The target is a DUF1795 domain-containing protein from Rhodobacterales.

Target sequence: MKRIALVLTLLMGVPAMADTPLPPACDLLEGIDIAATLGAGTTYVPGMTIENSAVRMSLCSADTPDLSRRMTLMARENLAANVPDAATLRAQMIAELKETIGSAVVIEDVSIGDGGIWVSEIGQLTVWHRGGRVMLIFSPTPMQDRAAAEAAAQAVLAAYP

Starting binder sequence: MTEEEREEVEEKFDEILNDSKDENIFDAIMVIIAQVNPEMPFQEFHKESIKLYKKVMKKKKKKK

Every structure and every change in binding described here is computed, not measured.

## Design 1: positions 38, 46 and 47

Consider P38M/H46L/K47H in the binder. Does it raise, lower or preserve binding relative to the baseline, here the starting sequence?

Prediction: It lowers it.

On binder helix 3, H46 lies against target M93 and L97 and hydrogen-bonds to Q124, while K47 contacts target E96. Binder loop residue P38 only grazes target M48 and I50. Leucine cannot keep the histidine's side-chain hydrogen bond, but the variant has no reliable pose, so the cause is unresolved. The baseline stays.

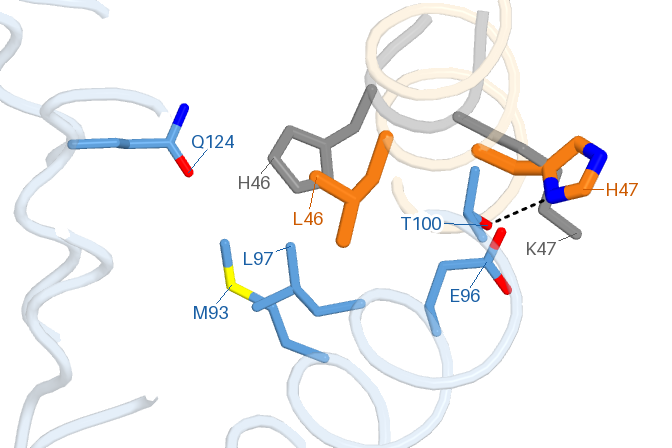
H46L and K47H near target M93, E96, L97 and Q124, with old side chains gray, new ones orange and target residues blue. Dashes in these pictures mark polar contacts in a single prediction; the discussion ignores those that don't recur across predictions.

## Design 2: positions 43 and 46

Claim: the Q43R/H46F variant is a better binder than the baseline. Agree or disagree?

Prediction: Agree, it binds better.

Binder F46 gives up the hydrogen bond to target Q124 and rests against M93, E96 and L97. A nonpolar ring plausibly suits this largely greasy helical surface. Binder R43, like the glutamine before it, only brushes target E96. Elsewhere, binder K54 gains contact with target T100, and binder K47 loses its backbone hydrogen bond to target E96. Neither replacement is tested alone, and both enter the baseline.

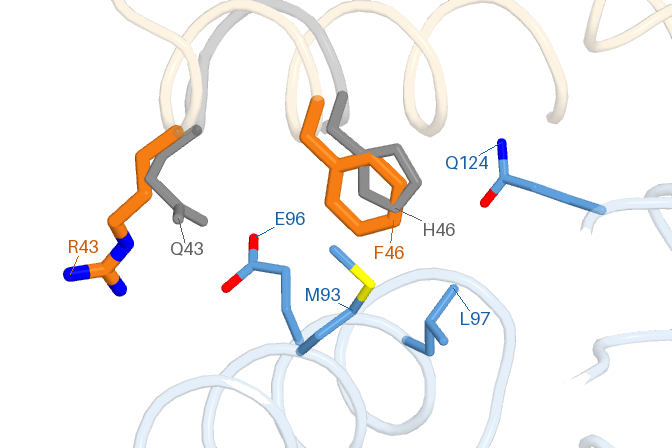
H46F and Q43R with target M93, E96, L97 and Q124.

## Design 3: positions 24 and 39

What is the effect of N24V/E39Y on binding?

Prediction: Strongly negative.

Binder loop residue N24 hydrogen-bonds to the backbone of target G123 and P140 and touches M143. Binder E39, in another loop, has little contact with target I50 and N52. Valine has no polar side-chain group to offer, which could matter, but the variant cannot be placed with confidence and the tyrosine may also contribute. Both are discarded.

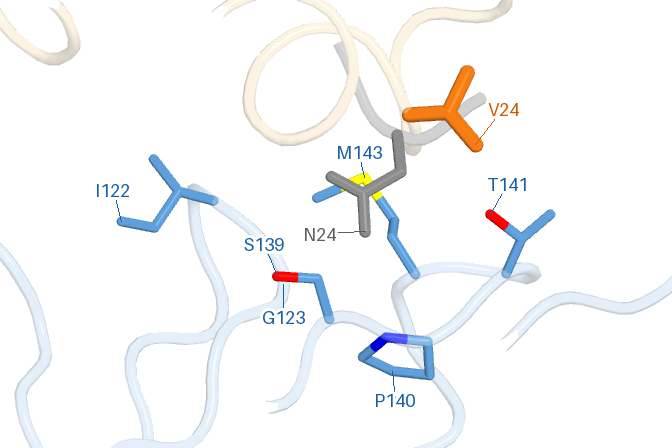
N24V laid onto the earlier design's pose, near target G123, P140 and M143.

## Design 4: position 30

Is M30Y expected to increase the binder's affinity for the target?

Prediction: No; a large decrease is expected.

M30, on binder helix 2, makes only glancing contact with target M74, Q124 and I137. With tyrosine there, no dependable pose emerges. A rigid ring with a hydroxyl may not fit where a flexible methionine does, so light contact need not mean spare room. The baseline keeps M30.

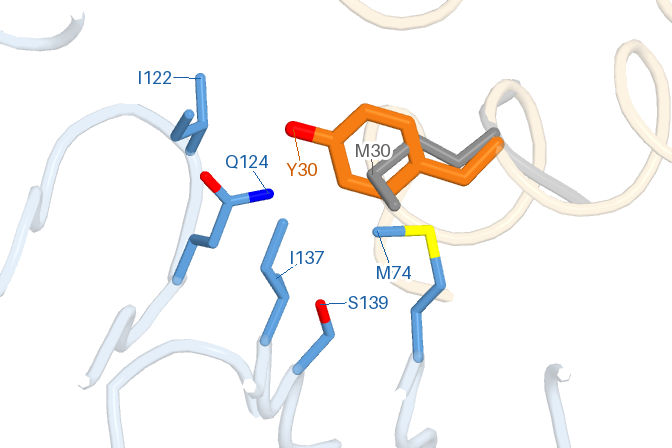
M30Y laid onto the earlier design's pose, near target M74, Q124 and I137.

## Design 5: position 50

In which direction does I50L push binding?

Prediction: Upward.

In the baseline, I50 on binder helix 3 leans on target T100. Leucine reaches target E96, L97, T100 and I101. The two side chains are equal in size, but leucine branches farther from the backbone and generally favors helices, which may let it settle more fully against the target's helix. L50 joins the baseline.

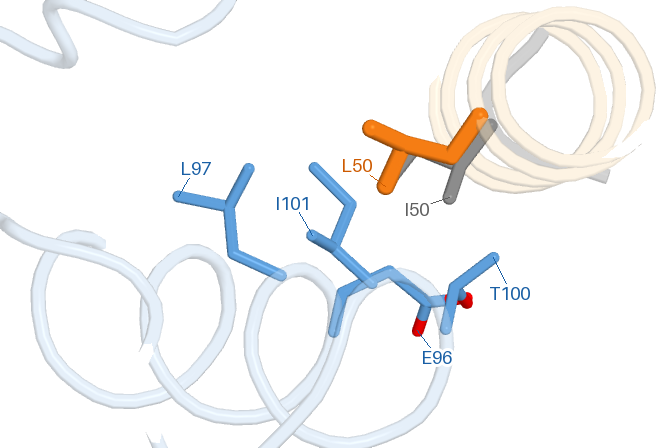
I50L with target E96, L97, T100 and I101.

## Design 6: positions 34, 39 and 50

Before A34Q/E39Q/L50Y goes on the order sheet, does it hurt binding?

Prediction: Yes, binding suffers badly.

Binder Y50 keeps target T100 and I101, adds I122 and hydrogen-bonds to E121, but leaves E96 and L97. Binder Q34 meets target M57 where alanine met M48, and binder Q39 gains a hydrogen bond to target N52. Meanwhile, binder F46 shifts from target M93 and E96 toward I122, and binder F42 loses target R76. The new polar contacts apparently fail to offset the disturbed packing, though no single replacement can be blamed. None is kept.

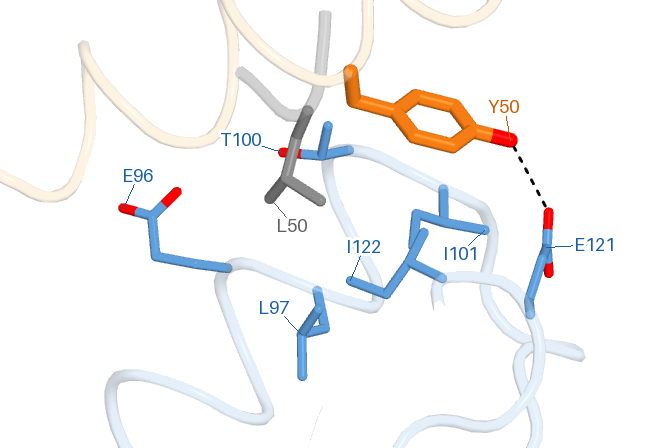
L50Y with target E96, L97, T100, I101, E121 and I122.

## Design 7: position 50

Consider L50K. Does it raise, lower or preserve binding?

Prediction: It lowers it sharply.

Binder L50 covers target E96, L97, T100 and I101, whereas the lysine variant finds no trustworthy pose. The nearby glutamate might seem to invite a positive charge, but L97 and I101 are hydrophobic, and burying a charge against them is probably costly. Leucine remains.

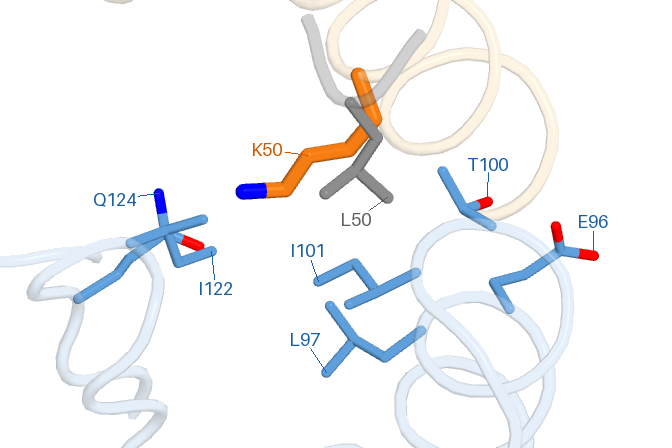
L50K with target E96, L97, T100 and I101.

## Design 8: positions 30 and 45

Claim: the M30T/F45I variant binds better than the baseline. Agree or disagree?

Prediction: Disagree; it binds worse.

In this baseline, binder M30 and F45, from helices 2 and 3, both press on M74 in the target's sheet. The shorter T30 hardly reaches it, and I45 only skims target M57. Shrinking both side chains likely leaves this hydrophobic spot poorly covered. The pair is dropped.

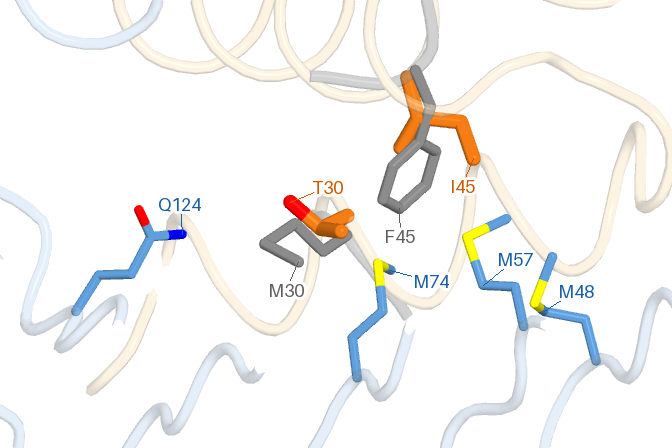
F45I and M30T with target M48, M57, M74 and Q124.

## Design 9: positions 43 and 50

What is the effect of R43H/L50F on binding?

Prediction: Strongly negative.

Binder position 43 stays peripheral, trading a faint contact with target Q92 for one with E96. Binder F50 keeps target L97, T100 and I101, but gives up E96 and extends to I122. Both aromatics tried at position 50 reach I122 and accompany large losses, suggesting that a ring is too bulky, although neither is tested alone. The baseline is unchanged.

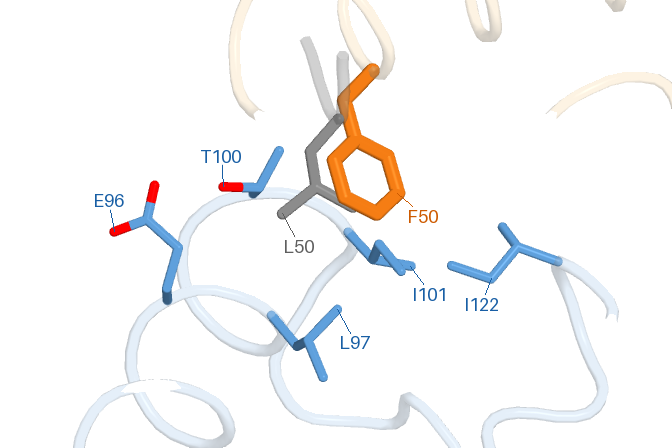
L50F with target E96, L97, T100, I101 and I122.

## Design 10: positions 27, 39 and 46

Is D27E/E39P/F46N expected to increase affinity?

Prediction: No; a large decrease is expected.

D27, on binder helix 2, hydrogen-bonds to target T72 and contacts S139, and glutamate lengthens that side chain. Proline restricts the binder loop at position 39, which scarcely meets target I50. Asparagine removes the binder ring covering target M93, E96 and L97. That loss is a plausible cause, but without a credible pose the effects cannot be separated. None carries forward.

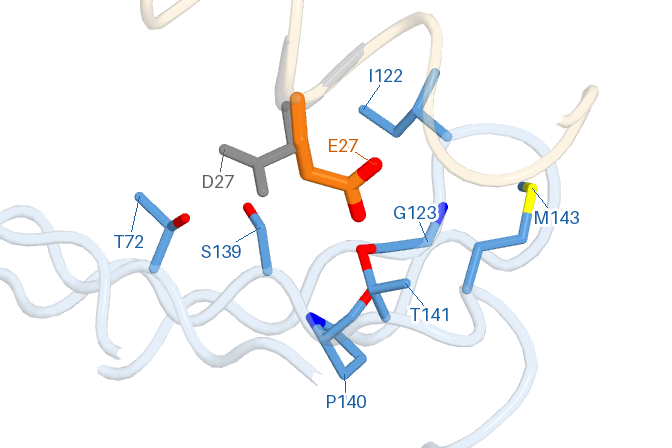
D27E laid onto the earlier design's pose, near target T72 and S139.

## Design 11: positions 22, 26 and 42

In which direction does D22N/F26Y/F42Y push binding?

Prediction: Steeply downward.

Binder F42, on helix 3, nestles among target M74, R76, M93, M135 and I137. Tyrosine loses M93 and I137 and picks up M57, perhaps because its hydroxyl is unwelcome in this mostly nonpolar pocket. On binder helix 2, Y26 keeps target I122 but loses Q124. Binder loop position 22 remains marginal, moving from target T141 and P142 toward R70. The blame cannot be divided, and all three are set aside.

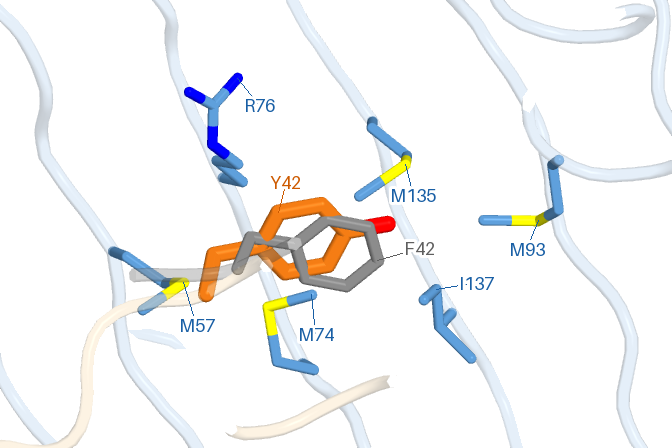
F42Y with target M57, M74, R76, M93, M135 and I137.

## Design 12: positions 24, 27 and 46

Before N24G/D27L/F46Y is ordered, does it hurt binding?

Prediction: No, it is essentially neutral.

The pose shifts. Binder G24 loses the asparagine's hydrogen bonds to the target backbone, while binder L27 trades the bond to target T72 for packing against L59, T72, M74 and I137. Binder Y46 keeps the phenylalanine's partners. Among other changes, binder F42 loses target R76 and I137, and binder E23 bonds to target T141. Gains and losses may cancel, and the baseline stands.

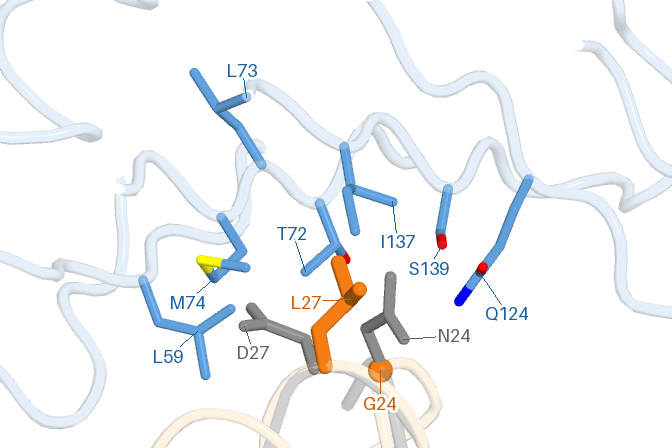
D27L and N24G near target L59, T72, M74 and I137, with the old binder laid onto the new pose.

## Design 13: position 34

Consider A34L. Does it raise, lower or preserve binding?

Prediction: It raises it.

A34, on binder helix 2, touches target M48. Leucine instead reaches M57 and M74 on the target's sheet, and its larger nonpolar surface probably fills space that alanine leaves open. The glutamine in design 6 also reaches M57, but it is polar and comes with other replacements. L34 is adopted.

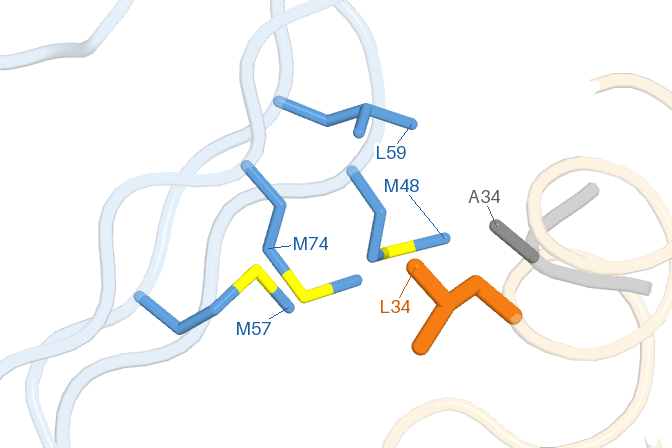
A34L with target M48, M57, L59 and M74.

## Design 14: position 53

Claim: the Y53F variant binds better than the baseline. Agree or disagree?

Prediction: Disagree; it is about equal.

Y53, on binder helix 3, sits against target I101 and I122 and hydrogen-bonds to the backbone of E121. Phenylalanine keeps the packing without the bond. The hydroxyl seems to add little, perhaps because water is an equally good partner for it. The baseline retains tyrosine.

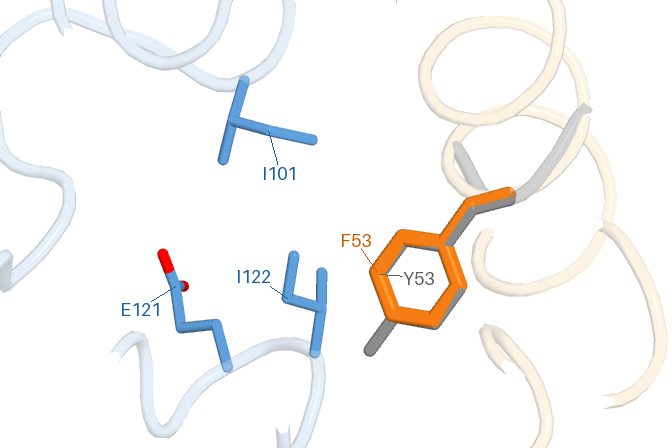
Y53F with target I101, E121 and I122.

## Design 15: positions 12, 27 and 36

What is the effect of K12R/D27L/V36I on binding?

Prediction: Positive.

Binder L27 still contacts target T72 and S139, without the aspartate's hydrogen bond. Binder positions 12 and 36, on helices 1 and 2, have no lasting target contact before or after. Binder E23 gains a salt bridge to target R70, binder N24 switches a backbone partner from target P140 to I122, and binder Y53 adds a bond to target E121. Binder V31 and L34 lose target L59 and M74, respectively.

Leucine may be easier to bury than aspartate, but D27L is never isolated and also appears in the neutral design 12. All three replacements enter the baseline.

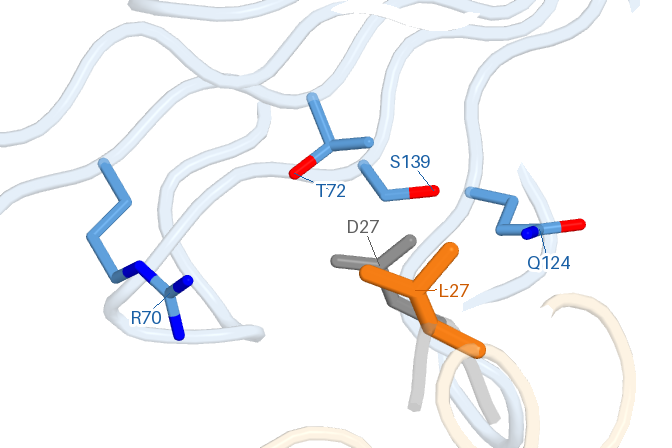
D27L with target R70, T72, Q124 and S139.

## Design 16: positions 18 and 33

Is N18E/I33F expected to increase affinity?

Prediction: No; a large decrease is expected.

These positions, on binder helices 1 and 2, make no steady contact with the target in either version. Binder E23 loses its salt bridge to target R70, and binder N24 its bond to target G123, while binder M30, Q35 and K51 gain target M74, M48 and T100, respectively. The bulkier ring might disturb the binder's own packing, but the contacts do not explain so large a drop. Neither replacement is kept.

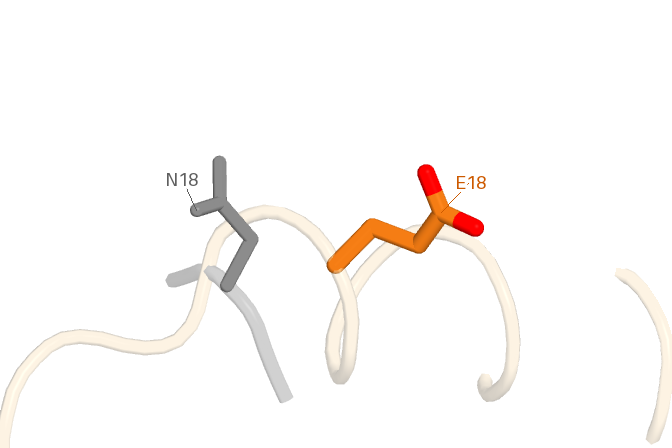
N18E with the old binder laid onto the new pose and no target residue close enough to be drawn.

## The resulting binder

The best design overall is design 15, which carries K12R/D27L/A34L/V36I/Q43R/H46F/I50L. It is predicted to bind far better than the starting binder, and its modelled interface is confident.

Final sequence: MTEEEREEVEERFDEILNDSKDENIFLAIMVIILQINPEMPFREFFKESLKLYKKVMKKKKKKK

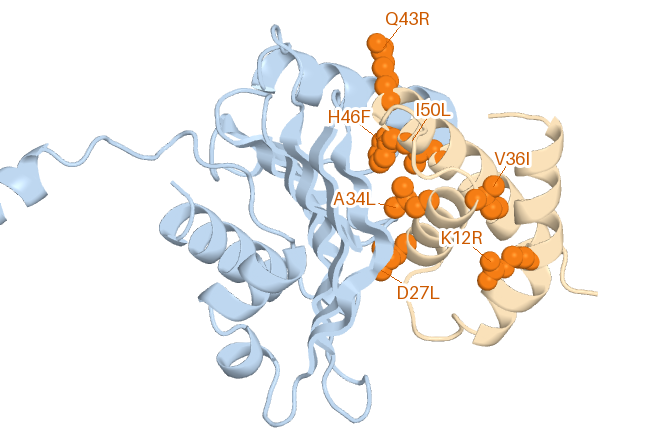
The whole final complex, with the target pale blue, the binder pale orange and side chains that differ from the start as orange spheres.

## What this target wants

The predictions favor a largely hydrophobic face on binder helices 2 and 3. On helix 3, they favor phenylalanine at 42 against target R76, M93, M135 and I137, and at 45 against M74. An aromatic ring at binder 46 covers target M93, E96 and L97, leucine at 50 spans E96 to I101, and either tyrosine or phenylalanine at 53 serves against I101 and I122.

On binder helix 2, they favor leucine at 34 by target M57, methionine at 30, and retaining F26 against target I122 and Q124. Leucine suits binder 27, beside target T72 and S139, though its own contribution is uncertain. Polar contacts border this face: binder E23 pairs with target R70, and binder N24 and K54 bond to the target backbone.

The clearest things to avoid are lysine at binder 50 and tyrosine at 30. Evidence from combined replacements also argues against rings at 50, a hydroxyl at 42, a small polar residue at 46, and shrinking 30 and 45 together. Even positions that do not touch the target need care, since changing 18 and 33 together greatly weakens predicted binding.